The target is a PPM-type phosphatase domain-containing protein: MFINKIGMEHLETGMNCQDYGYPEAYCPIVCDGCSQGKHSEVGAKLYCYLVGNCHMTREKAFVKMLNLFGDSPKTLKDYLGFTILELMTTADDFIVHYCGDGYIILEDNEGNVTFEELSDGEFPKYYIYNYIDGEYLSHYKDGVSFSQKSYPTSKYKKVGIASDGLRYILQADEELKQEFINCLKSGNELKTKLFINRNHKIFKDDVTIVF

The starting binder is a nanobody (VHH), numbered sequentially along its chain: EVQLLESGGGLVQPGGSLRLSCAASGFFLKFSSMSWVRQAPGKGPEWVSGIYNADGSTYYADSVQGRFTISRDNSKNTLYLQMNSLRAEDTAVYYCARAYYDEDSDSPNRFEVYSRGQGTLVTVSS

The predicted pose of the binder on its target:
């Protein structure tokens, strides 16, 4: 299932959704754009196209985007200031590679759904910082690296990835959170979209889910 | 601001050695594939050597294989080219370059250069 919904704060201000996702079964991608960036959804869509559709390595994709957008640190942050979550499924493992914040959605073989928070720490982790001005590099001792988490296919029947906007429903009252979990477990994309629409006041930030 | 500053060039006799350095700033060297490119007077640029960021594998043009060694020191954010057994035909301006490695490229070296420094002159003469 693929969910990509603009949050209430962006709706009320007339801004775009700054999240994007690539829901292809063998390499799902979720990107969460910098709120201070003006065009992160453009860069996120292009990244998903180059890596997902074109099967480029991350290095090749970022170099192509650098050539397109130029070498101005402000322009590069505006377009390429996004987090990246990538899911790979093998015979033995679900593997999440991530750079930045977000969530991992876990459904075990008994149907229990849990969520793992992925955190940036004090400063946002945008992979573009490895390629631009030292000002952004000063917050990162060894650069901005991808981290990895693995979940055995013997223990989990389904693993998903989501942007940080998921936090708002997870902080809601337990009855409402459980209703959301039931939507996710159903695999019904329309039902899940309708739930988000009915509860739009809770979903303050953009949310992207691939589950 | 991204900068690549080459140094260590100069005049050397045939059979001699030089070590070129490239101080990188504004990016982390360890996340970028790197190359050395040279340009002899009146000629086009020639790829010399590259280092692949993912596994640290090194690659060389046939003309320098066995004589030149590319290396990096990530703690100093510096790229090196050790040049041994120098010949008159090695005379060129040597450029440190940012590249990406394209395993699927039809290019003989598979390194696609996208930026370079100002260069350092190496002259091999009696």
């Amino acid at each position: 299932m693929f969910i990509n919904k603009i949050g209430m704060e962006h709706l009320e201000t007339g801004m775009n959704c700054q999240d994007y996702g690539y829901p292809e079964a063998y390499c799902p991608i979720v990107c969460d754009g910098c709120s201070q960036g003006k065009h992160s959804e453009v860069g996120a869509k292009l990244y998903c196209y180059l890596v997902g559709n074109c099967h480029m390595t991350r290095e090749k994709a970022f170099v192509k985007m650098l050539n397109l957008f130029g070498d101005s640190p402000k322009t590069l942050k505006d377009y390429l200031g996004f987090t990246i979550l990538e899911l790979m499924t093998t015979a033995d493992d679900f593997i999440v590679h991530y750079c930045g914040d977000g969530y991992i959605i876990l459904e075990d073989n008994e149907g229990n759904v849990t969520f793992e928070e992925l955190s940036d720490g004090e400063f946002p982790k945008y992979y573009i910082y490895n390629y631009i001005d030292g000002e952004y590099l000063s917050h990162y001792k060894d650069g901005v690296s991808f981290s990895q988490k693995s979940y055995p296919t013997s223990k989990y029947k389904k693993v998903g990835i989501a942007s940080d906007g998921l936090r708002y429903i997870l902080q809601a009252d337990e009855e409402l959170k459980q209703e959301f979990i039931n939507c996710l477990k159903s695999g019904n994309e329309l039902k899940t979209k309708l739930f988000i629409n009915r509860n739009h006041k809770i979903f303050k930030d953009d949310v992207t889910i691939v589950f | 601001e991204v900068q690549l500053l080459e140094s260590g060039g100069g005049l050397v006799q045939p059979g001699g050695s030089l070590r070129l350095s490239c101080a990188a700033s504004g990016f982390f060297l360890k996340f970028s594939s790197m190359s050395w490119v040279r340009q002899a007077p009146g000629k086009g640029p020639e790829w010399v050597s590259g280092i692949y960021n993912a596994d640290g594998s090194t690659y060389y043009a046939d003309s320098v294989q066995g004589r030149f060694t590319i290396s990096r020191d990530n703690s100093k954010n510096t790229l090196y080219l050790q040049m041994n057994s120098l010949r008159a035909e090695d005379t060129a301006v040597y450029y440190c370059a940012r590249a990406y490695y394209d395993e699927d490229s039809d290019s003989p070296n598979r390194f696609e250069v996208y930026s370079r420094g100002q260069g350092t002159l190496v002259t091999v003469s009696s």

All structures and effects on binding described here are computed estimates, presumably reasonable but not measured.

As for R98D, in CDR3, the binder ends up with weaker predicted binding than the starting sequence. Its Arg98 only grazes Leu66 and Tyr131 of the target, yet the aspartate variant cannot be placed reliably. Such light contacts do not explain the loss, although the reversal of charge may contribute. The starting sequence remains the parent sequence, the best design so far and the one from which each variant is made.

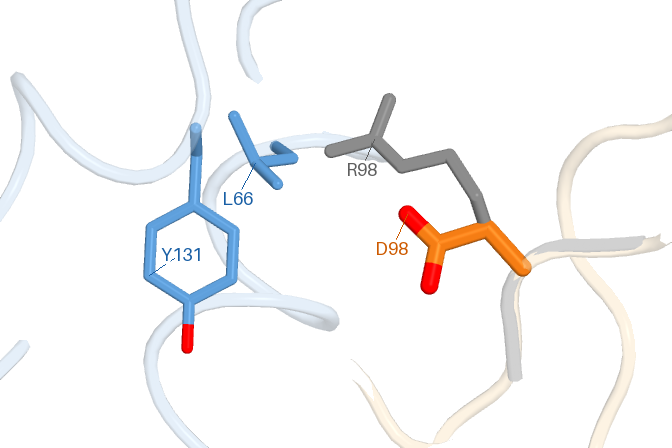
R98D is overlaid on the parent pose near target Leu66 and Tyr131, with the old side chain in gray, the new one in orange and target residues in blue. Here and below, any dashes link polar atoms that lie close in one sampled model; the text goes by what most predictions agree on, which may be fewer bonds.

Following Y100S, also in CDR3, the target is expected to be bound less well than by the parent sequence. The binder's Tyr100 lies against Glu59, Lys60 and Val63 on a helical stretch of the target, and with serine there is no dependable pose. A side chain this small probably cannot cover the surface that the aromatic ring does.

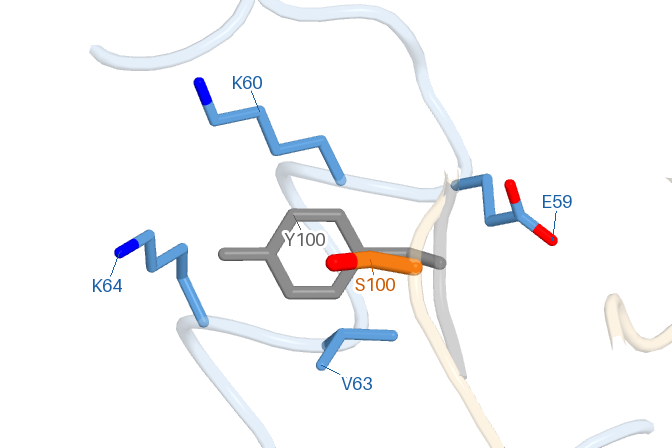
Y100S is superimposed on the parent pose beside target Glu59, Lys60, Val63 and Lys64.

With F31Q in place in CDR1, the binder appears to underperform the parent sequence in predicted binding. Phe31 rests against target Asn130, Gly143 and Ser145, whereas the placement of the glutamine variant is uncertain. Exchanging a hydrophobic ring for a polar amide plausibly makes this position more costly to bury.

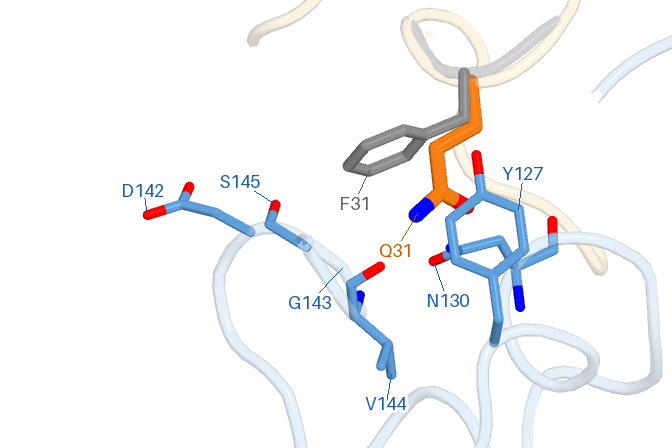
F31Q is laid onto the parent pose among target residues including Asn130, Gly143 and Ser145.

The change S33R, in CDR1, loosens the binder's modelled hold on the target. Ser33 hydrogen-bonds to target Glu59 through both its backbone and its hydroxyl. Although arginine could in principle pair with a glutamate, the variant yields no reliable complex. The long side chain may simply not fit where a small one approaches so closely.

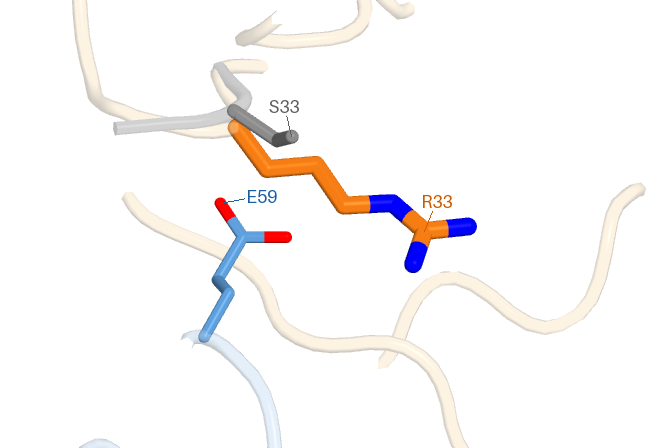
S33R is shown on the parent pose next to target Glu59.

Y114I, in CDR3, is predicted to be unfavorable for binding. The binder's Tyr114 leans on target Val63, and the isoleucine variant has no well-defined position on the target. Isoleucine is chemically compatible with valine, so the loss suggests that the reach or flat shape of the ring matters beyond hydrophobicity.

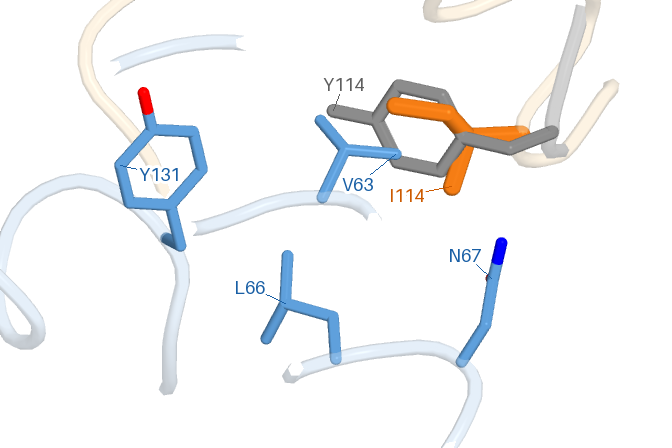
Y114I is overlaid on the parent pose with target Val63, Leu66, Asn67 and Tyr131.

As for K30N, in CDR1, the binder ends up binding worse in the prediction. Lys30 donates a hydrogen bond to the backbone of Asp142 in a target loop. The variant's contacts cannot be assigned with confidence, but the shorter asparagine may be unable to span that distance, and it also lacks a positive charge to complement the aspartate.

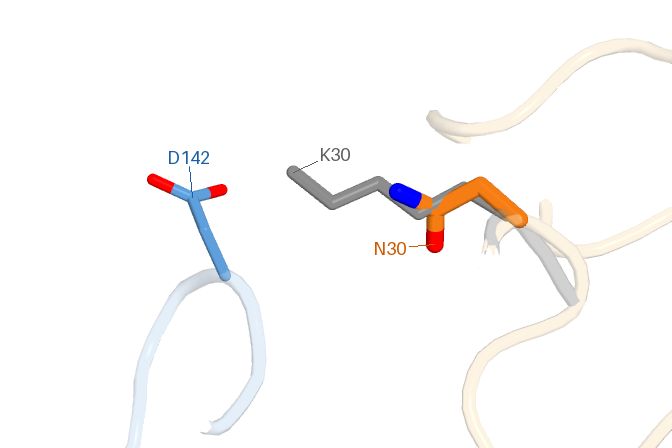
K30N is superimposed on the parent pose beside target Asp142.

Following F28R, in CDR1, the target is expected to be bound better than by the parent sequence. Phe28 lies against target Leu137, Tyr140, Asp142 and Gly143, whereas Arg28 retains only Leu137, and the binder shifts on the target. In the new pose, framework Val2 meets target Asp71, Gly26 forms a backbone-to-backbone hydrogen bond with target Asp133, and Lys30 bonds to the backbone of target Lys141. In exchange, Phe27 leaves target Tyr131, Phe31 leaves target Ser145, and Ser33 loses its backbone hydrogen bond to target Glu59.

The benefit may come from this rearrangement more than from the arginine's own packing, and a positive charge may also suit a region containing target Asp133 and Asp142. The F28R variant becomes the parent sequence.

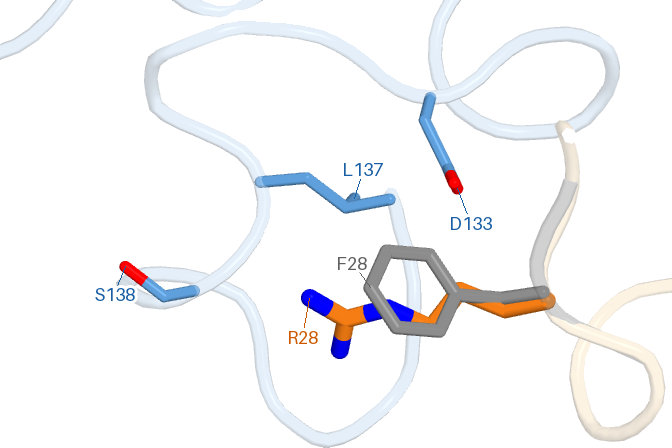
F28R is shown with the old binder laid onto the new pose, near target Asp133, Leu137 and Ser138.

With F31N in place, the binder is predicted to fall far short of the new parent sequence. In the shifted pose, Phe31 sits against target Leu137, Lys141, Asp142 and Gly143, and the asparagine variant finds no convincing arrangement. As with glutamine, a polar amide seems a poor substitute for nonpolar bulk here.

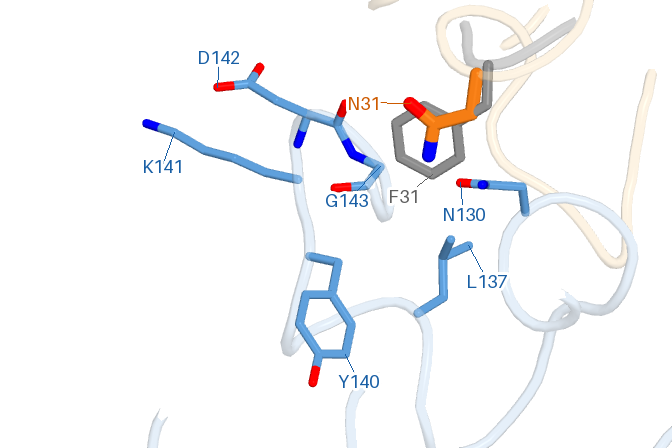
F31N is seen in close-up with target residues including Leu137, Lys141, Asp142 and Gly143.

The change Y100R makes the binder's computed hold on the target much looser. Tyr100 still covers target Glu59, Lys60 and Val63 in the parent sequence, while the arginine variant cannot be positioned with confidence. Any attraction to Glu59 apparently fails to compensate for the lost ring, and the neighboring Lys60 may repel the new charge.

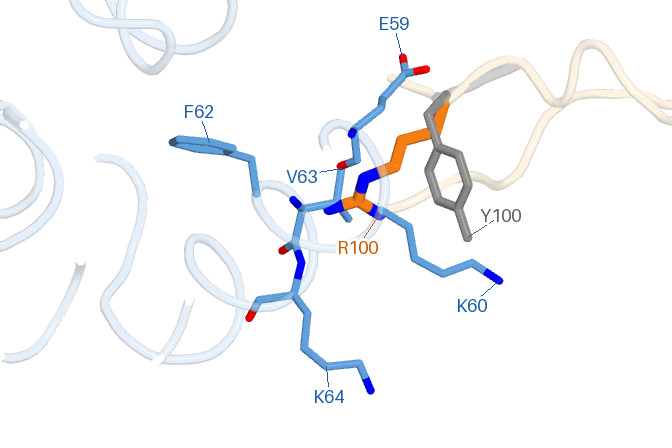
Y100R is overlaid on the parent pose near target residues including Glu59, Lys60 and Val63.

S32L, in CDR1, is predicted to be favorable for binding. Ser32 makes no consistent contact with the target, whereas Leu32 reaches target Tyr131. A leucine against an aromatic ring buries nonpolar surface at a previously unused position, which probably accounts for the gain. The mutation is carried forward, and the parent sequence is now F28R+S32L.

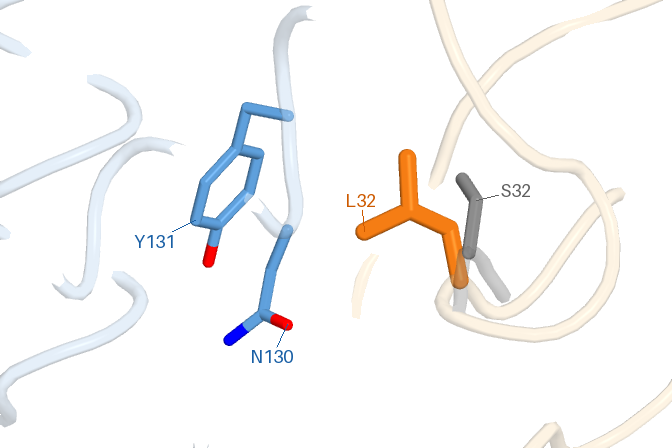
S32L is shown beside target Asn130 and Tyr131.

As for F31L, the binder ends up with stronger predicted binding than the parent sequence. Phe31 touches target Asn130, Leu137, Lys141, Asp142 and Gly143, and the smaller Leu31 keeps only Asp142 and Gly143. Its neighbors, however, gain hydrogen bonds: the backbone of Phe27 bonds to target Asp133, and Arg28 bonds to the backbone of target Tyr140 and Lys141.

Leucine may preserve the nonpolar character of the position while leaving room for the arginine to reach the target loop. A residue can thus touch less of the target and still improve the modelled interface. The parent sequence becomes F28R+F31L+S32L.

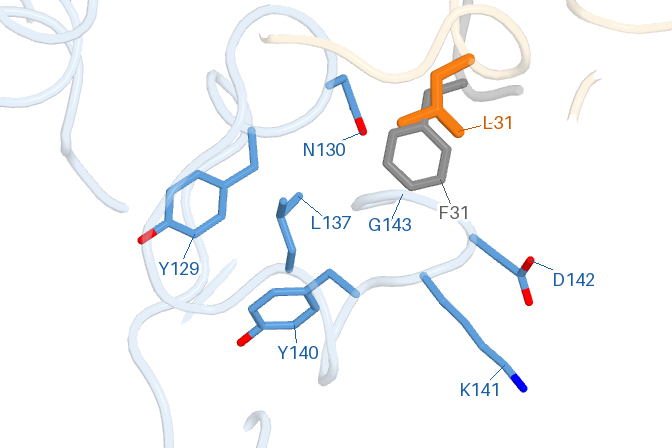
F31L is shown among target residues including Asn130, Leu137, Tyr140, Lys141, Asp142 and Gly143.

Following R28H, the target is expected to be bound more weakly than by the parent sequence. Arg28 lies along target Leu137 and Lys141 and hydrogen-bonds to the backbone of Tyr140 and Lys141. His28 keeps only the Leu137 contact, and a new contact between the binder's Tyr114 and target Leu66 does not make up the difference. Histidine probably lacks the length and the array of hydrogen-bond donors needed to engage that backbone.

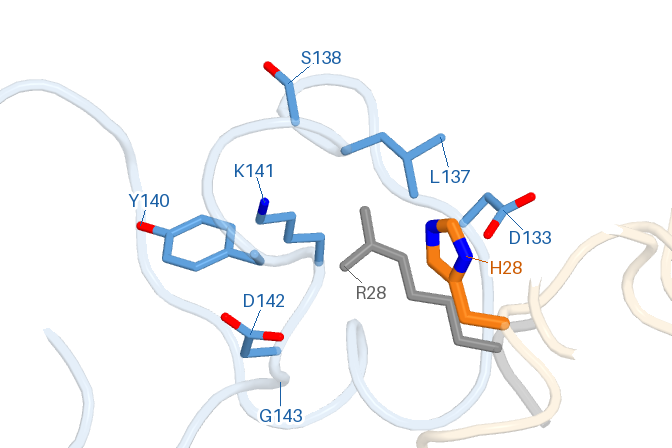
R28H is shown with target residues including Leu137, Tyr140 and Lys141.

With L31E in place, the modelled binder underperforms the parent sequence by a wide margin. Leu31 rests on target Asp142 and Gly143, and no trustworthy pose emerges for the glutamate variant. A carboxylate here would sit close to that of Asp142, so charge repulsion probably adds to the loss of nonpolar packing.

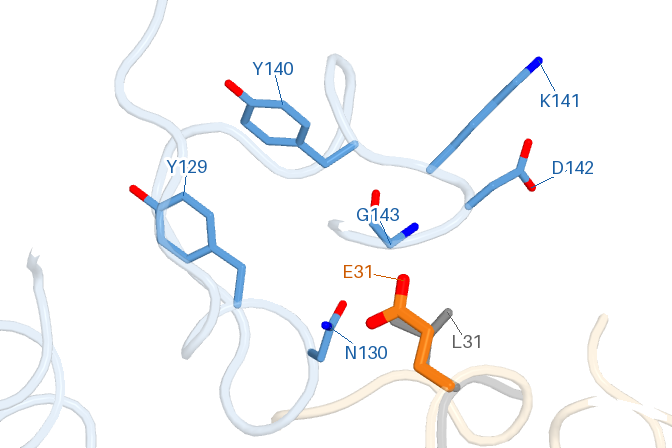
L31E is laid onto the parent pose near target residues including Asp142 and Gly143.

The change Y100D greatly weakens the binder's predicted hold on the target. In this parent sequence, Tyr100 hydrogen-bonds to target Thr57 in addition to covering Glu59, Lys60 and Val63. The aspartate variant has no reliable placement. Its short side chain is unlikely to reproduce either interaction, and it would bring a negative charge toward target Glu59.

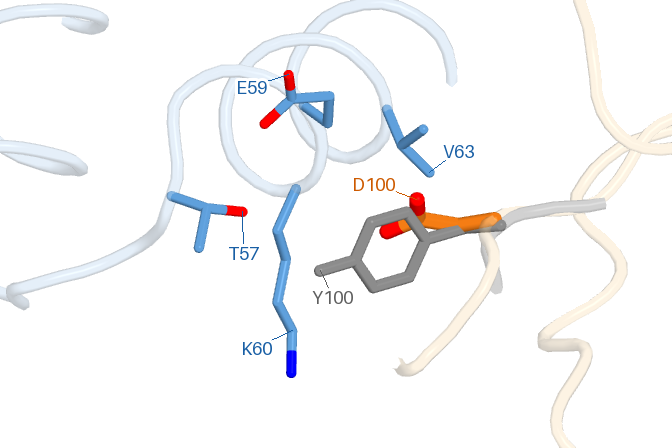
Y100D is superimposed on the parent pose with target Thr57, Glu59, Lys60 and Val63.

L31T is computed to be unfavorable for binding. Where Leu31 contacts target Asp142 and Gly143, Thr31 contacts Asn130 and Gly143 and hydrogen-bonds to the Asn130 backbone. The binder's Leu32 also comes to touch Asn130. These additions bring no net benefit, perhaps because threonine offers less nonpolar surface and its hydroxyl must give up water to form the new bond.

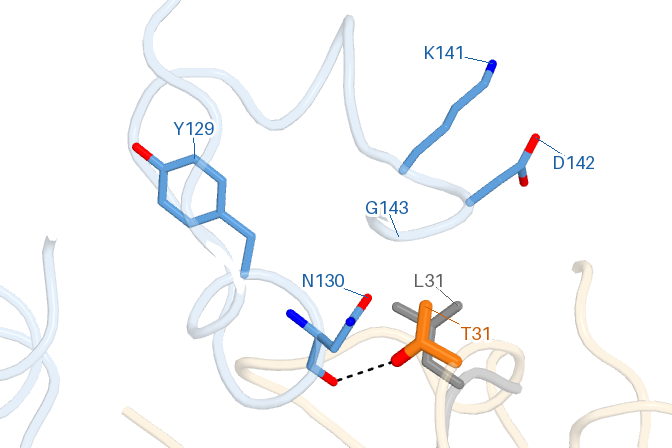
L31T is shown beside target Tyr129, Asn130, Lys141, Asp142 and Gly143.

As for Y100R, now made on F28R+F31L+S32L, the binder again ends up with far weaker predicted binding. The mutation removes the tyrosine that bonds to target Thr57 and lies over Glu59, Lys60 and Val63, and the resulting complex is poorly defined. A large loss in both backgrounds suggests that the preference for tyrosine does not depend on the mutations at binder positions 31 and 32.

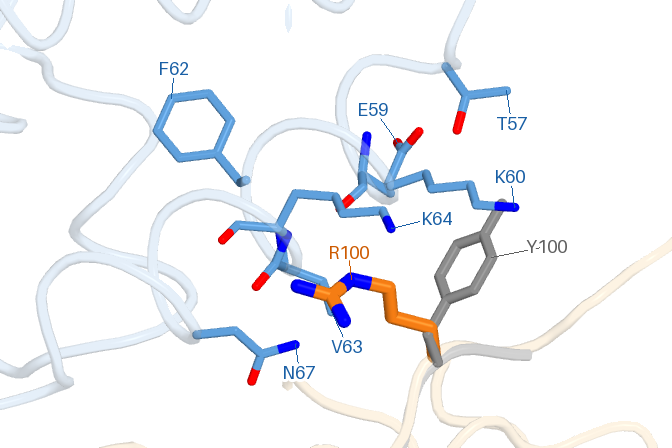
Y100R is overlaid on the parent pose among target residues including Thr57, Glu59, Lys60 and Val63.

Following L32K, the target is expected to be bound much less well than by the parent sequence. Leu32 sits against target Tyr131, whereas the lysine variant cannot be placed with any certainty. Lysine has a long aliphatic stem, but its charged tip is probably costly to bury at a site that accommodates leucine.

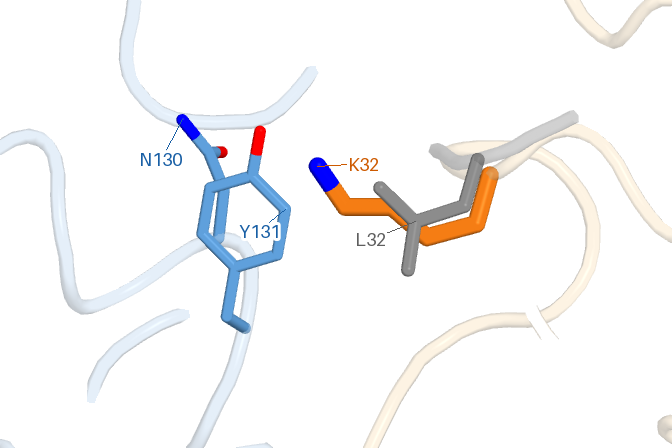
L32K is laid onto the parent pose next to target Asn130 and Tyr131.

With L31K in place, the binder appears to trail the parent sequence in predicted binding. Lys31 keeps the leucine's contacts with target Asp142 and Gly143, adds Asn130 and hydrogen-bonds to Ser145, while the binder's Lys30 settles against Asp142. Arg28, however, loses its contact with target Leu137 and its hydrogen bonds to the backbone of Tyr140 and Lys141. The disturbance of Arg28 seems to outweigh the local gains, and Leu31 is retained.

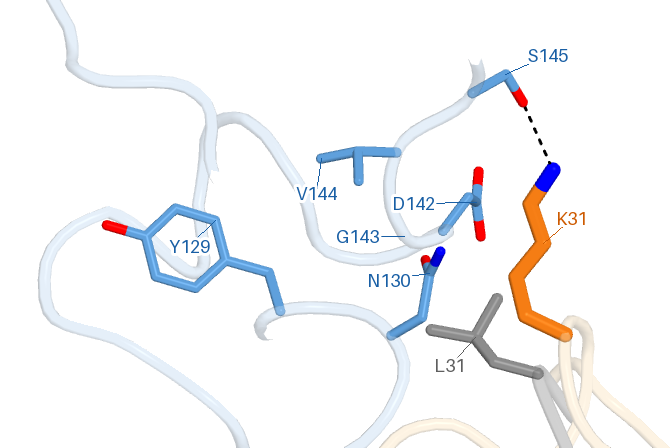
L31K is shown with target residues including Asn130, Asp142, Gly143 and Ser145.

The best design overall is F28R+F31L+S32L: EVQLLESGGGLVQPGGSLRLSCAASGFRLKLLSMSWVRQAPGKGPEWVSGIYNADGSTYYADSVQGRFTISRDNSKNTLYLQMNSLRAEDTAVYYCARAYYDEDSDSPNRFEVYSRGQGTLVTVSS

It is predicted to bind far better than the starting sequence, and its interface is modelled with moderate confidence.

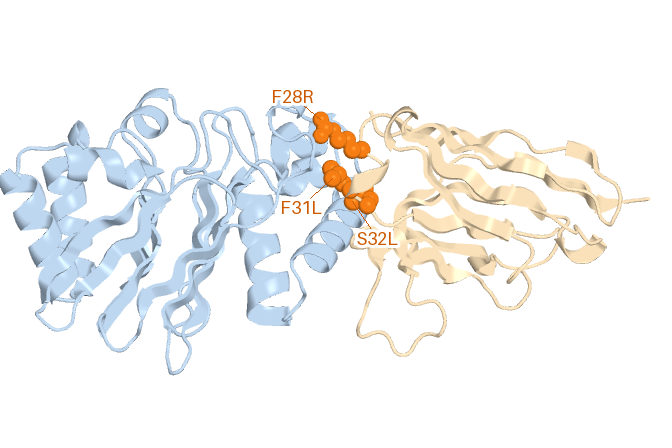
The whole final complex is shown with the target in pale blue, the binder in pale orange and the side chains of F28R+F31L+S32L as orange spheres.

The predictions favor a binder whose CDR1 engages the target from Tyr131 to Gly143 while CDR3 covers the helical surface around Glu59, Lys60 and Val63. In CDR1, position 28 does best with arginine, which can reach the backbone of target Tyr140 and Lys141. Position 31 favors a medium-sized nonpolar side chain against target Asp142 and Gly143, with leucine ahead of phenylalanine, and position 32 favors leucine against target Tyr131. Lys30, which forms a salt bridge with target Asp142 in the final model, and the small Ser33 are each preferred to the one replacement tried.

In CDR3, the predictions favor tyrosine at position 100, where it covers the helix and bonds to target Thr57, and at position 114, where it meets target Val63 and Tyr131. They also favor keeping Arg98, which in the final model pairs with target Asp71 and hydrogen-bonds to the Tyr131 backbone. They disfavor acidic residues at binder positions 31, 98 and 100, polar or charged replacements for the leucines at 31 and 32, shorter side chains at 28 and 30, arginine at 33 or 100, and loss of the aromatic ring at 100 or 114.